# Reshaping a nanobody against ribonuclease P protein

The target is the protein component of ribonuclease P from Bacillota.

Target sequence: MKQYESLKKSGDFSLVYHQGQSKANRQLVMYIRENGLGKNRLGISVSKKIGNSVVRHRLTRVIREVYRLNKEELIQGLDIVVIARGGAKGKGYEDLKGSFFHLAGLHKIVKK

Starting nanobody, numbered sequentially along the chain: EVQLVESGGGLVQAGGSLRLSCVASGIGASLDYMAWYRQPPGNERDWVATIANDRLYYADSVKGRFTVSRDNAKNTLYLQMNSLEPEDTATYYCWDLEQFIWGQGTLVTVSS

Predicted starting complex, target first:
């Protein structure tokens, strides 16, 4: 199992939101920004409209697991913020993996 | 489809205050992931502030003077602008980070 680095600082989220590139589908929004670090960092935000804290924490864990298990498929050097939208409610690992990699493909950040 | 309409702009003397409103409407409208931008005359659109779930981010140039808030019952995002300076003169836009929709803007002119 591979470790992953999370995006933790408030300023880093802000930079990704206002300087990054964005794509969306019905389940997720993905923001990306080059970071100059030679490694990827992930932030996850789950929309309050999806449900209570139990529902939101479950979605966070599933998306984190999708990333952790598949992050070697991505090119390096990116700060990535994923927003879980209403369409993500009730979705499991395979559905969210498909959604995540659909957006990664649109961003052209999947390794060839 | 989501629509955003800004209002509350006008002419104000330096040192004064204004409160801008951005009303979100349409199916899927939400205030969870919103931002304010401004475009000074003859210049590029600049980031002002972001609200992402419960987190608030401000550009350094407005920090301490501007405050973002929202009223979910009215689907309205606010920008309270205090201690206005002539450099704050711009057309102010709200932006939906989830739907990728701009409002049409409201003009703020700060006279010396």
């Amino acid at each position: 199992m591979k470790q992953y680095e999370s995006l933790k600082k408030s300023g880093d989220f802000s930079l990704v939101y206002h300087q990054g590139q964005s794509k969306a589908n019905r389940q997720l929004v993905m923001y990306i920004r080059e970071n100059g670090l030679g490694k990827n960092r992930l932030g996850i935000s789950v929309s309050k409209k999806i449900g209570n804290s139990v529902v939101r924490h479950r979605l966070t864990r599933v998306i984190r697991e999708v990333y952790r298990l598949n992050k070697e498929e991505l090119i390096q050097g990116l700060d990535i913020v994923v927003i879980a939208r209403g369409g993500a409610k009730g979705k499991g690992y395979e559905d969210l993996k498909g959604s995540f990699f659909h957006l990664a493909g649109l961003h052209k950040i999947v390794k060839k | 489809e989501v629509q955003l309409v800004e209002s509350g702009g006008g002419l104000v003397q330096a040192g004064g205050s204004l409160r801008l409103s951005c009303v979100a409407s349409g199916i899927g409208a939400s205030l969870d992931y919103m931002a304010w931008y401004r475009q000074p005359p003859g210049n590029e659109r600049d980031w002002v502030a972001t609200i992402a779930n419960d987190r608030l981010y401000y550009a350094d140039s407005v920090k301490g003077r501007f405050t973002v808030s929202r009223d979910n019952a009215k689907n309205t995002l606010y920008l309270q602008m205090n201690s206005l300076e002539p450099e704050d003169t711009a057309t102010y836009y709200c932006w939906d980070l989830e739907q990728f929709i701009w409002g049409q803007g409201t003009l703020v002119t700060v006279s010396s």

All structures and binding changes here are computed predictions, not measurements.

## The CDR2 and CDR3 loops

The first candidate combines Y57→D and E98→D. The binder's Y57 lies against target helix residues S10, F13, S14 and Y17, while its E98 forms salt bridges with target K49 and R85. The pair likely makes a much looser binder than the starting design. No reliable pose emerges, though shortening both side chains may put their partners out of reach.

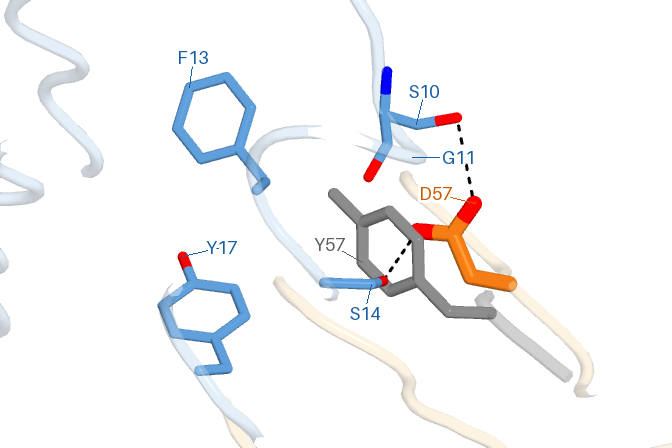
Y57→D beside target S10, F13, S14 and Y17, with the old side chain gray, the new one orange and target residues blue. The close-ups each come from a single predicted structure, whose polar contacts are dashed; the discussion ignores those that don't recur across predictions.

Next come S30→R and F100→M. S30 grazes target K49, and F100 rests on target strand residues S22, K23, A24 and V29. Relative to the parent, the best design so far, the predicted result is a poorer binder. R30 hydrogen-bonds to target S47 and meets K49, while M100 keeps only S22 and A24. Thinner packing or a positive charge beside lysine could be responsible.

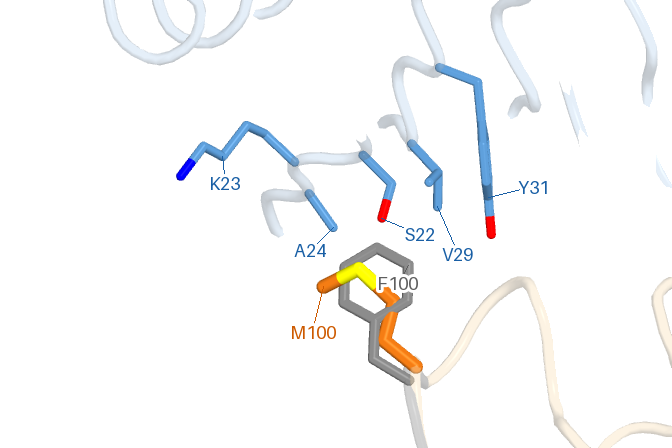
F100→M with target S22, K23, A24 and V29.

Another candidate pairs N53→D with E98→D. N53 hydrogen-bonds to target S45 and the backbone of V46 and K48, and E98 pairs with target K49 and R85. Predicted binding deteriorates sharply. The complex has no dependable pose, and suspicion falls on the recurring E98→D, though it is not tested alone.

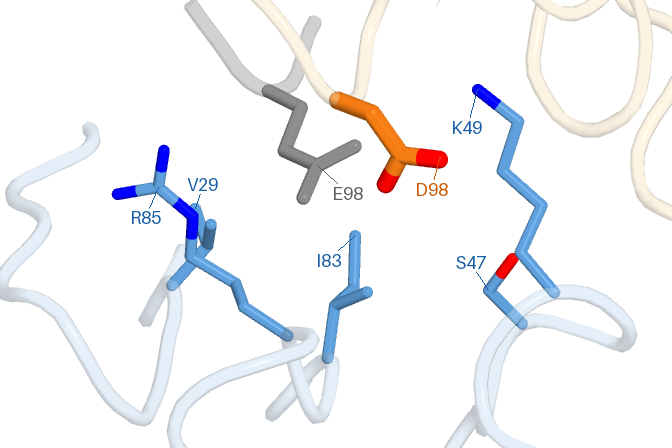
E98→D near target K49, I83 and R85.

Y33→M and E98→W replace a tyrosine touching target S45, S47 and I83, along with that same glutamate. Grafting them onto the parent loosens its modelled grip. M33 retains only target I83. W98 spreads across target S47, K49, I50, I83 and R85, but this added bulk apparently cannot repay the lost salt bridges and tyrosine contacts.

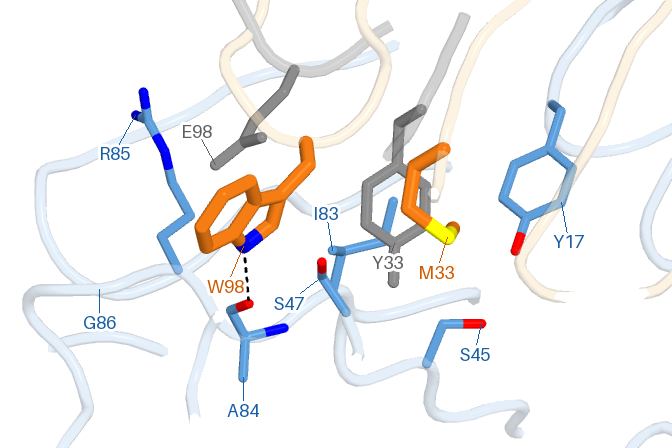
E98→W and Y33→M among target S45, S47, I83 and R85.

## Around target Y17 and K48

T50→Y and D54→N both fall in CDR2, where T50 brushes target Y17 and D54 forms a salt bridge with target K48. This candidate's computed affinity is far below the parent's. With no trustworthy pose, crowding by the new ring and loss of the charge pair remain guesses.

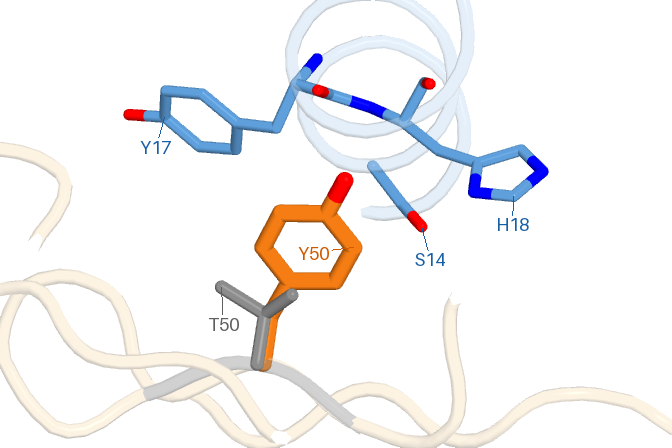
T50→Y beside target S14, Y17 and H18.

D32→G arrives with L97→I. D32 hydrogen-bonds to target S47, while L97 nestles against target Y17 and Y31 and bonds to the latter through its backbone. These substitutions likely make a much looser binder. Its placement is uncertain, but glycine may leave CDR1 too flexible, and isoleucine's branching near the backbone may fit poorly.

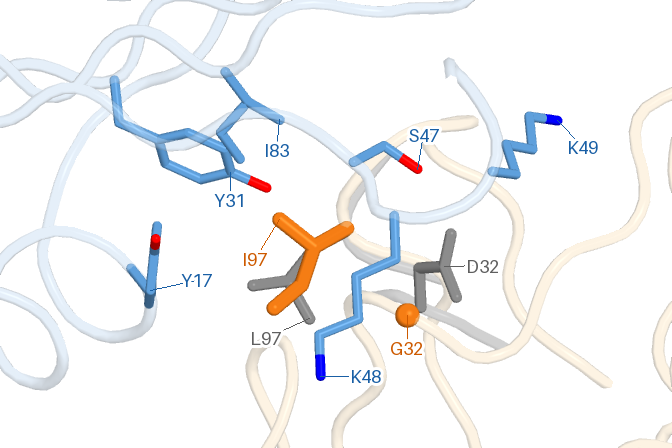
L97→I and D32→G with target Y17, Y31 and S47.

## CDR1 and the target's strands

S30→D and F100→L revisit the serine skimming target K49 and the ring covering target S22, K23, A24 and V29. Together they make a better predicted binder, which becomes the parent. D30 forms a salt bridge with target K49, and L100 holds the strand patch except for V29, while binder Y57 slips off target F13. Charge complementarity plausibly helps, although leucine may contribute too.

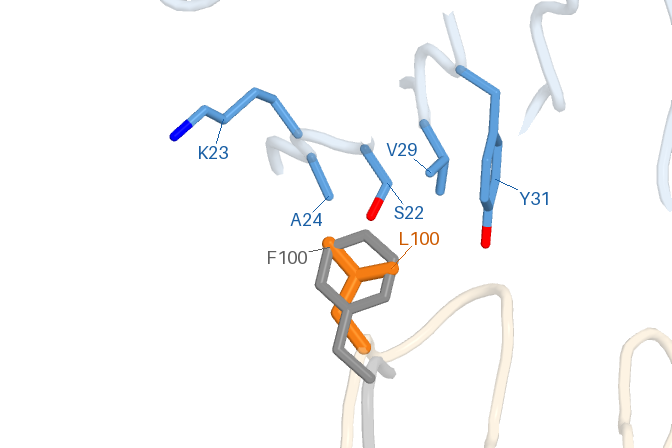
F100→L with target S22, K23, A24 and V29.

Y33→H and L100→H alter the tyrosine on target S45, S47 and I83 and the leucine on target S22 through A24. Modelled binding deteriorates. H33 keeps most contacts but loses a hydrogen bond to the target's S47 backbone. H100 bonds to target S22 but leaves A24, and binder E98 loses its salt bridge with target R85. Any of these losses could matter.

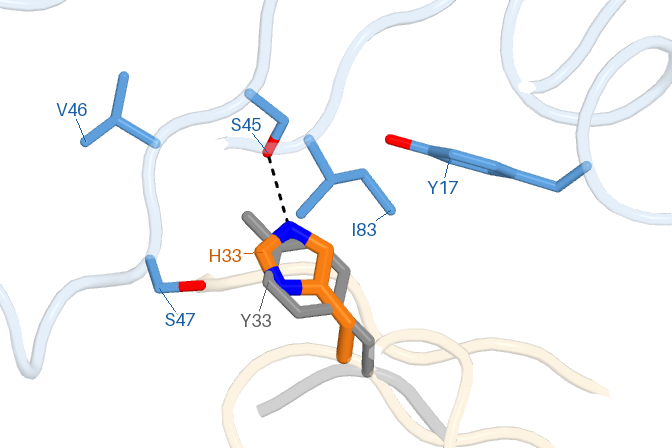
Y33→H beside target S45, S47 and I83.

D30→L and D54→E change the aspartates paired with target K49 and K48, respectively. Adding them leaves the predicted grip about the same, and the parent stays. E54 preserves its salt bridge, while L30 hardly reaches the target. Binder D32 now pairs with target K49, which may compensate.

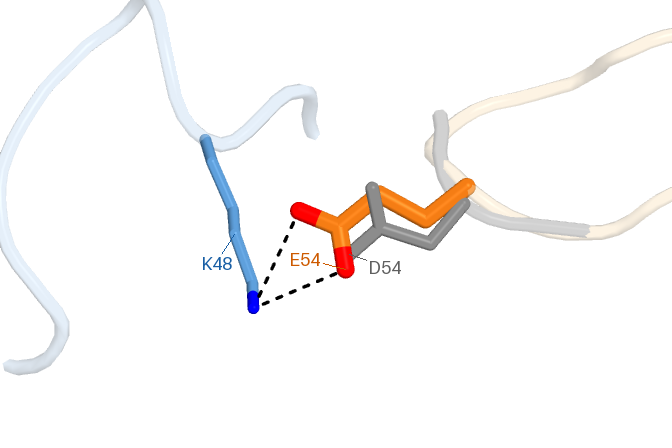
D54→E beside target K48.

## CDR2 and target S45 through K48

N53→D returns, now with R55→S. In the parent, N53 hydrogen-bonds to target S45 and the V46 backbone, and R55 only skims target S10. Computed affinity is higher, and both substitutions carry forward. D53 makes little contact and S55 none that persists, but binder W47 and T50 gain hydrogen bonds to target H18. A more negative loop may suit this lysine-bearing surface, or the binder may simply settle differently.

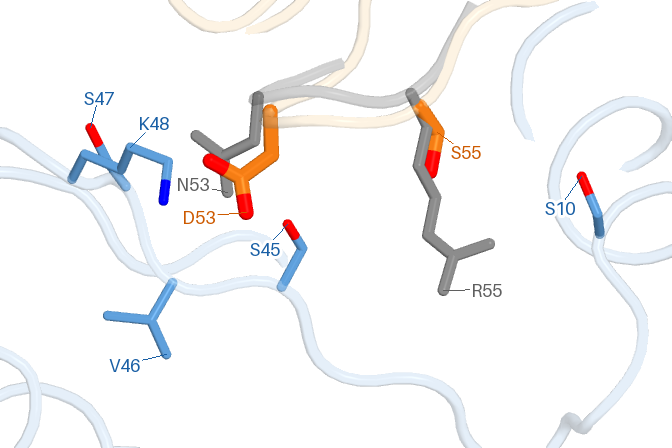
N53→D and R55→S with target S10, S45, V46 and K48.

Y33→N and A52→I replace the ring on target S45, S47 and I83 and the small methyl group against target Y17. The expected result is a far looser binder. No convincing pose is found; removing a ring from one snug site while adding bulk to another could spoil the fit.

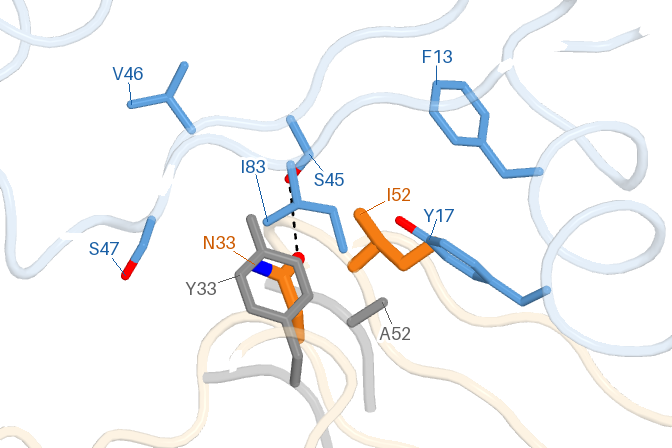
Y33→N and A52→I among target Y17, S45, S47 and I83.

D53→L comes with L56→I. D53 lightly touches target S45, V46 and K48, and L56 has no lasting target contact. The pair yields a better predicted binder and is kept. L53 leans on target K48, and binder D32 gains a hydrogen bond to that lysine's backbone, although the bonds to target H18 disappear. Leucine may suit the lysine's hydrocarbon stem. I56 still has no steady partner, but an indirect contribution is possible.

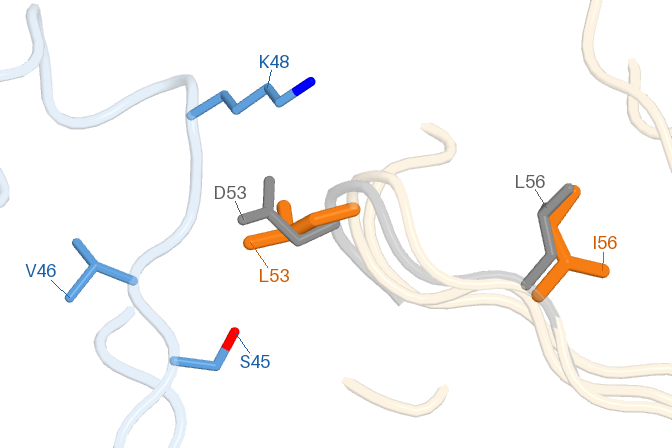
D53→L and L56→I with target S45, V46 and K48.

## CDR3 against the target's strands

L97→H and L100→P replace the leucines on target Y17 and Y31 and on target S22 through A24. Predicted binding deteriorates greatly. The binder cannot be placed with confidence, perhaps because histidine is too polar for its site or proline distorts the loop.

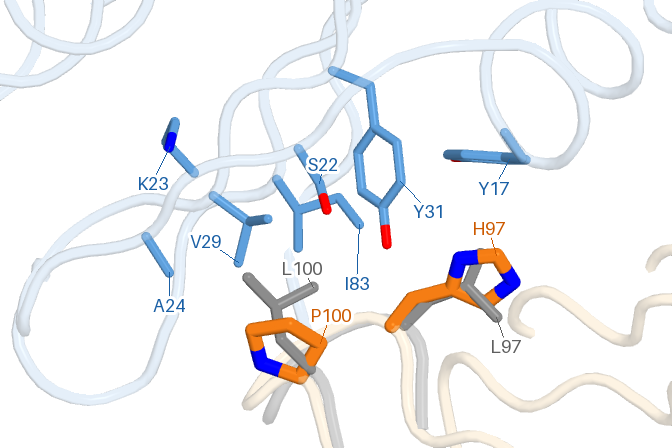
L97→H and L100→P laid onto the parent's pose, near target Y17, S22, A24 and Y31.

D30→S and L97→N change the partner of target K49 and, again, the leucine against target Y17 and Y31. Grafting them onto the parent greatly loosens its computed grip. S30 gives up the salt bridge, and N97 hydrogen-bonds to target Y31 but leaves Y17. Since losing D30 is tolerated in an earlier candidate, the missing leucine seems the likelier cause.

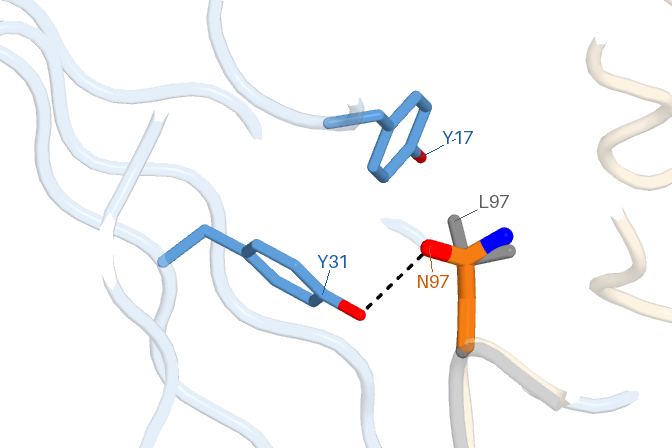
L97→N beside target Y17 and Y31.

D32→V accompanies L100→F. D32 hydrogen-bonds to target S47 and the K48 backbone, while L100 covers target S22 through A24. Predicted affinity is lower than the parent's. F100 regains target V29, but V32 merely rests on target S47, and binder L53 and D54 lose their hold on target K48. The disrupted polar network may explain the decline.

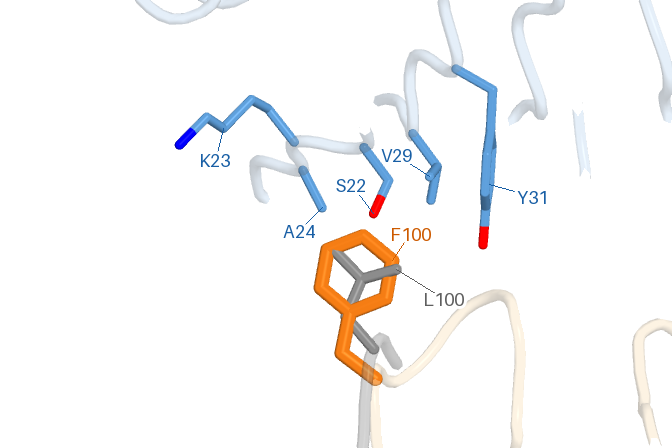
L100→F with target S22, K23, A24 and V29.

Y57→Q and L100→W exchange the tyrosine now on target S10 and S14 and the leucine on target S22 through A24. They likely make a much looser binder. Q57 hydrogen-bonds to target S10 and W100 to target S22, yet binder D32 and Y33 lose bonds to target S47, and binder A52 leaves target Y17. The new contacts seem to come at the price of a shifted interface.

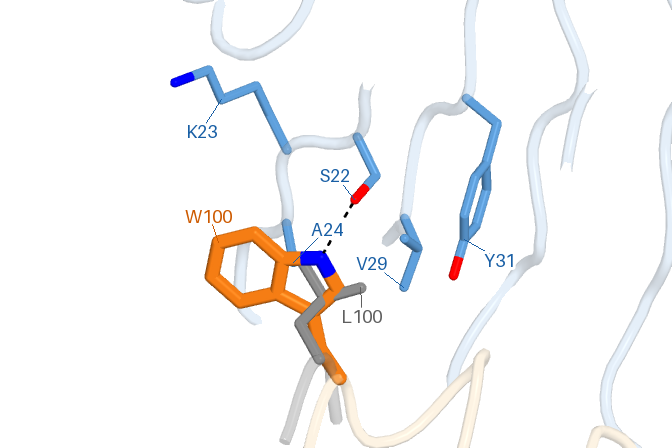
L100→W with target S22, K23, A24 and V29.

## The whole interface

The best design carries S30→D, N53→L, R55→S, L56→I and F100→L. It is predicted to bind far better than the starting nanobody, with a confidently modelled interface.

Final sequence: EVQLVESGGGLVQAGGSLRLSCVASGIGADLDYMAWYRQPPGNERDWVATIALDSIYYADSVKGRFTVSRDNAKNTLYLQMNSLEPEDTATYYCWDLEQLIWGQGTLVTVSS

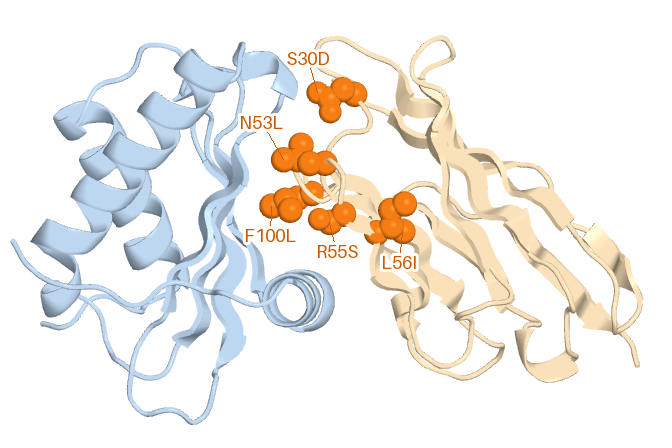
The final complex, with the target pale blue, the binder pale orange and side chains that differ from the start as orange spheres.

Because substitutions come in pairs, preferences at single positions are inferences. The predictions favor acidic binder residues facing the target's basic ones: D30 at K49, aspartate or glutamate at 54 facing K48, and the long E98 reaching K49 and R85. Of these, D30 appears replaceable. Binder D32 and Y33 supply hydrogen bonds along target S45 through K48.

Around this polar network, the predictions favor closely fitted packing: binder L97 on target Y17 and Y31, a small A52 against target Y17, L53 along target K48, aromatic Y57 on the target helix, and L100 on target S22 through A24. They disfavor candidates that shorten or neutralize E98, replace D32, Y33, Y57 or L97, or add bulk at binder positions 50 and 52. Extra contacts from a larger side chain are no guarantee of better predicted binding.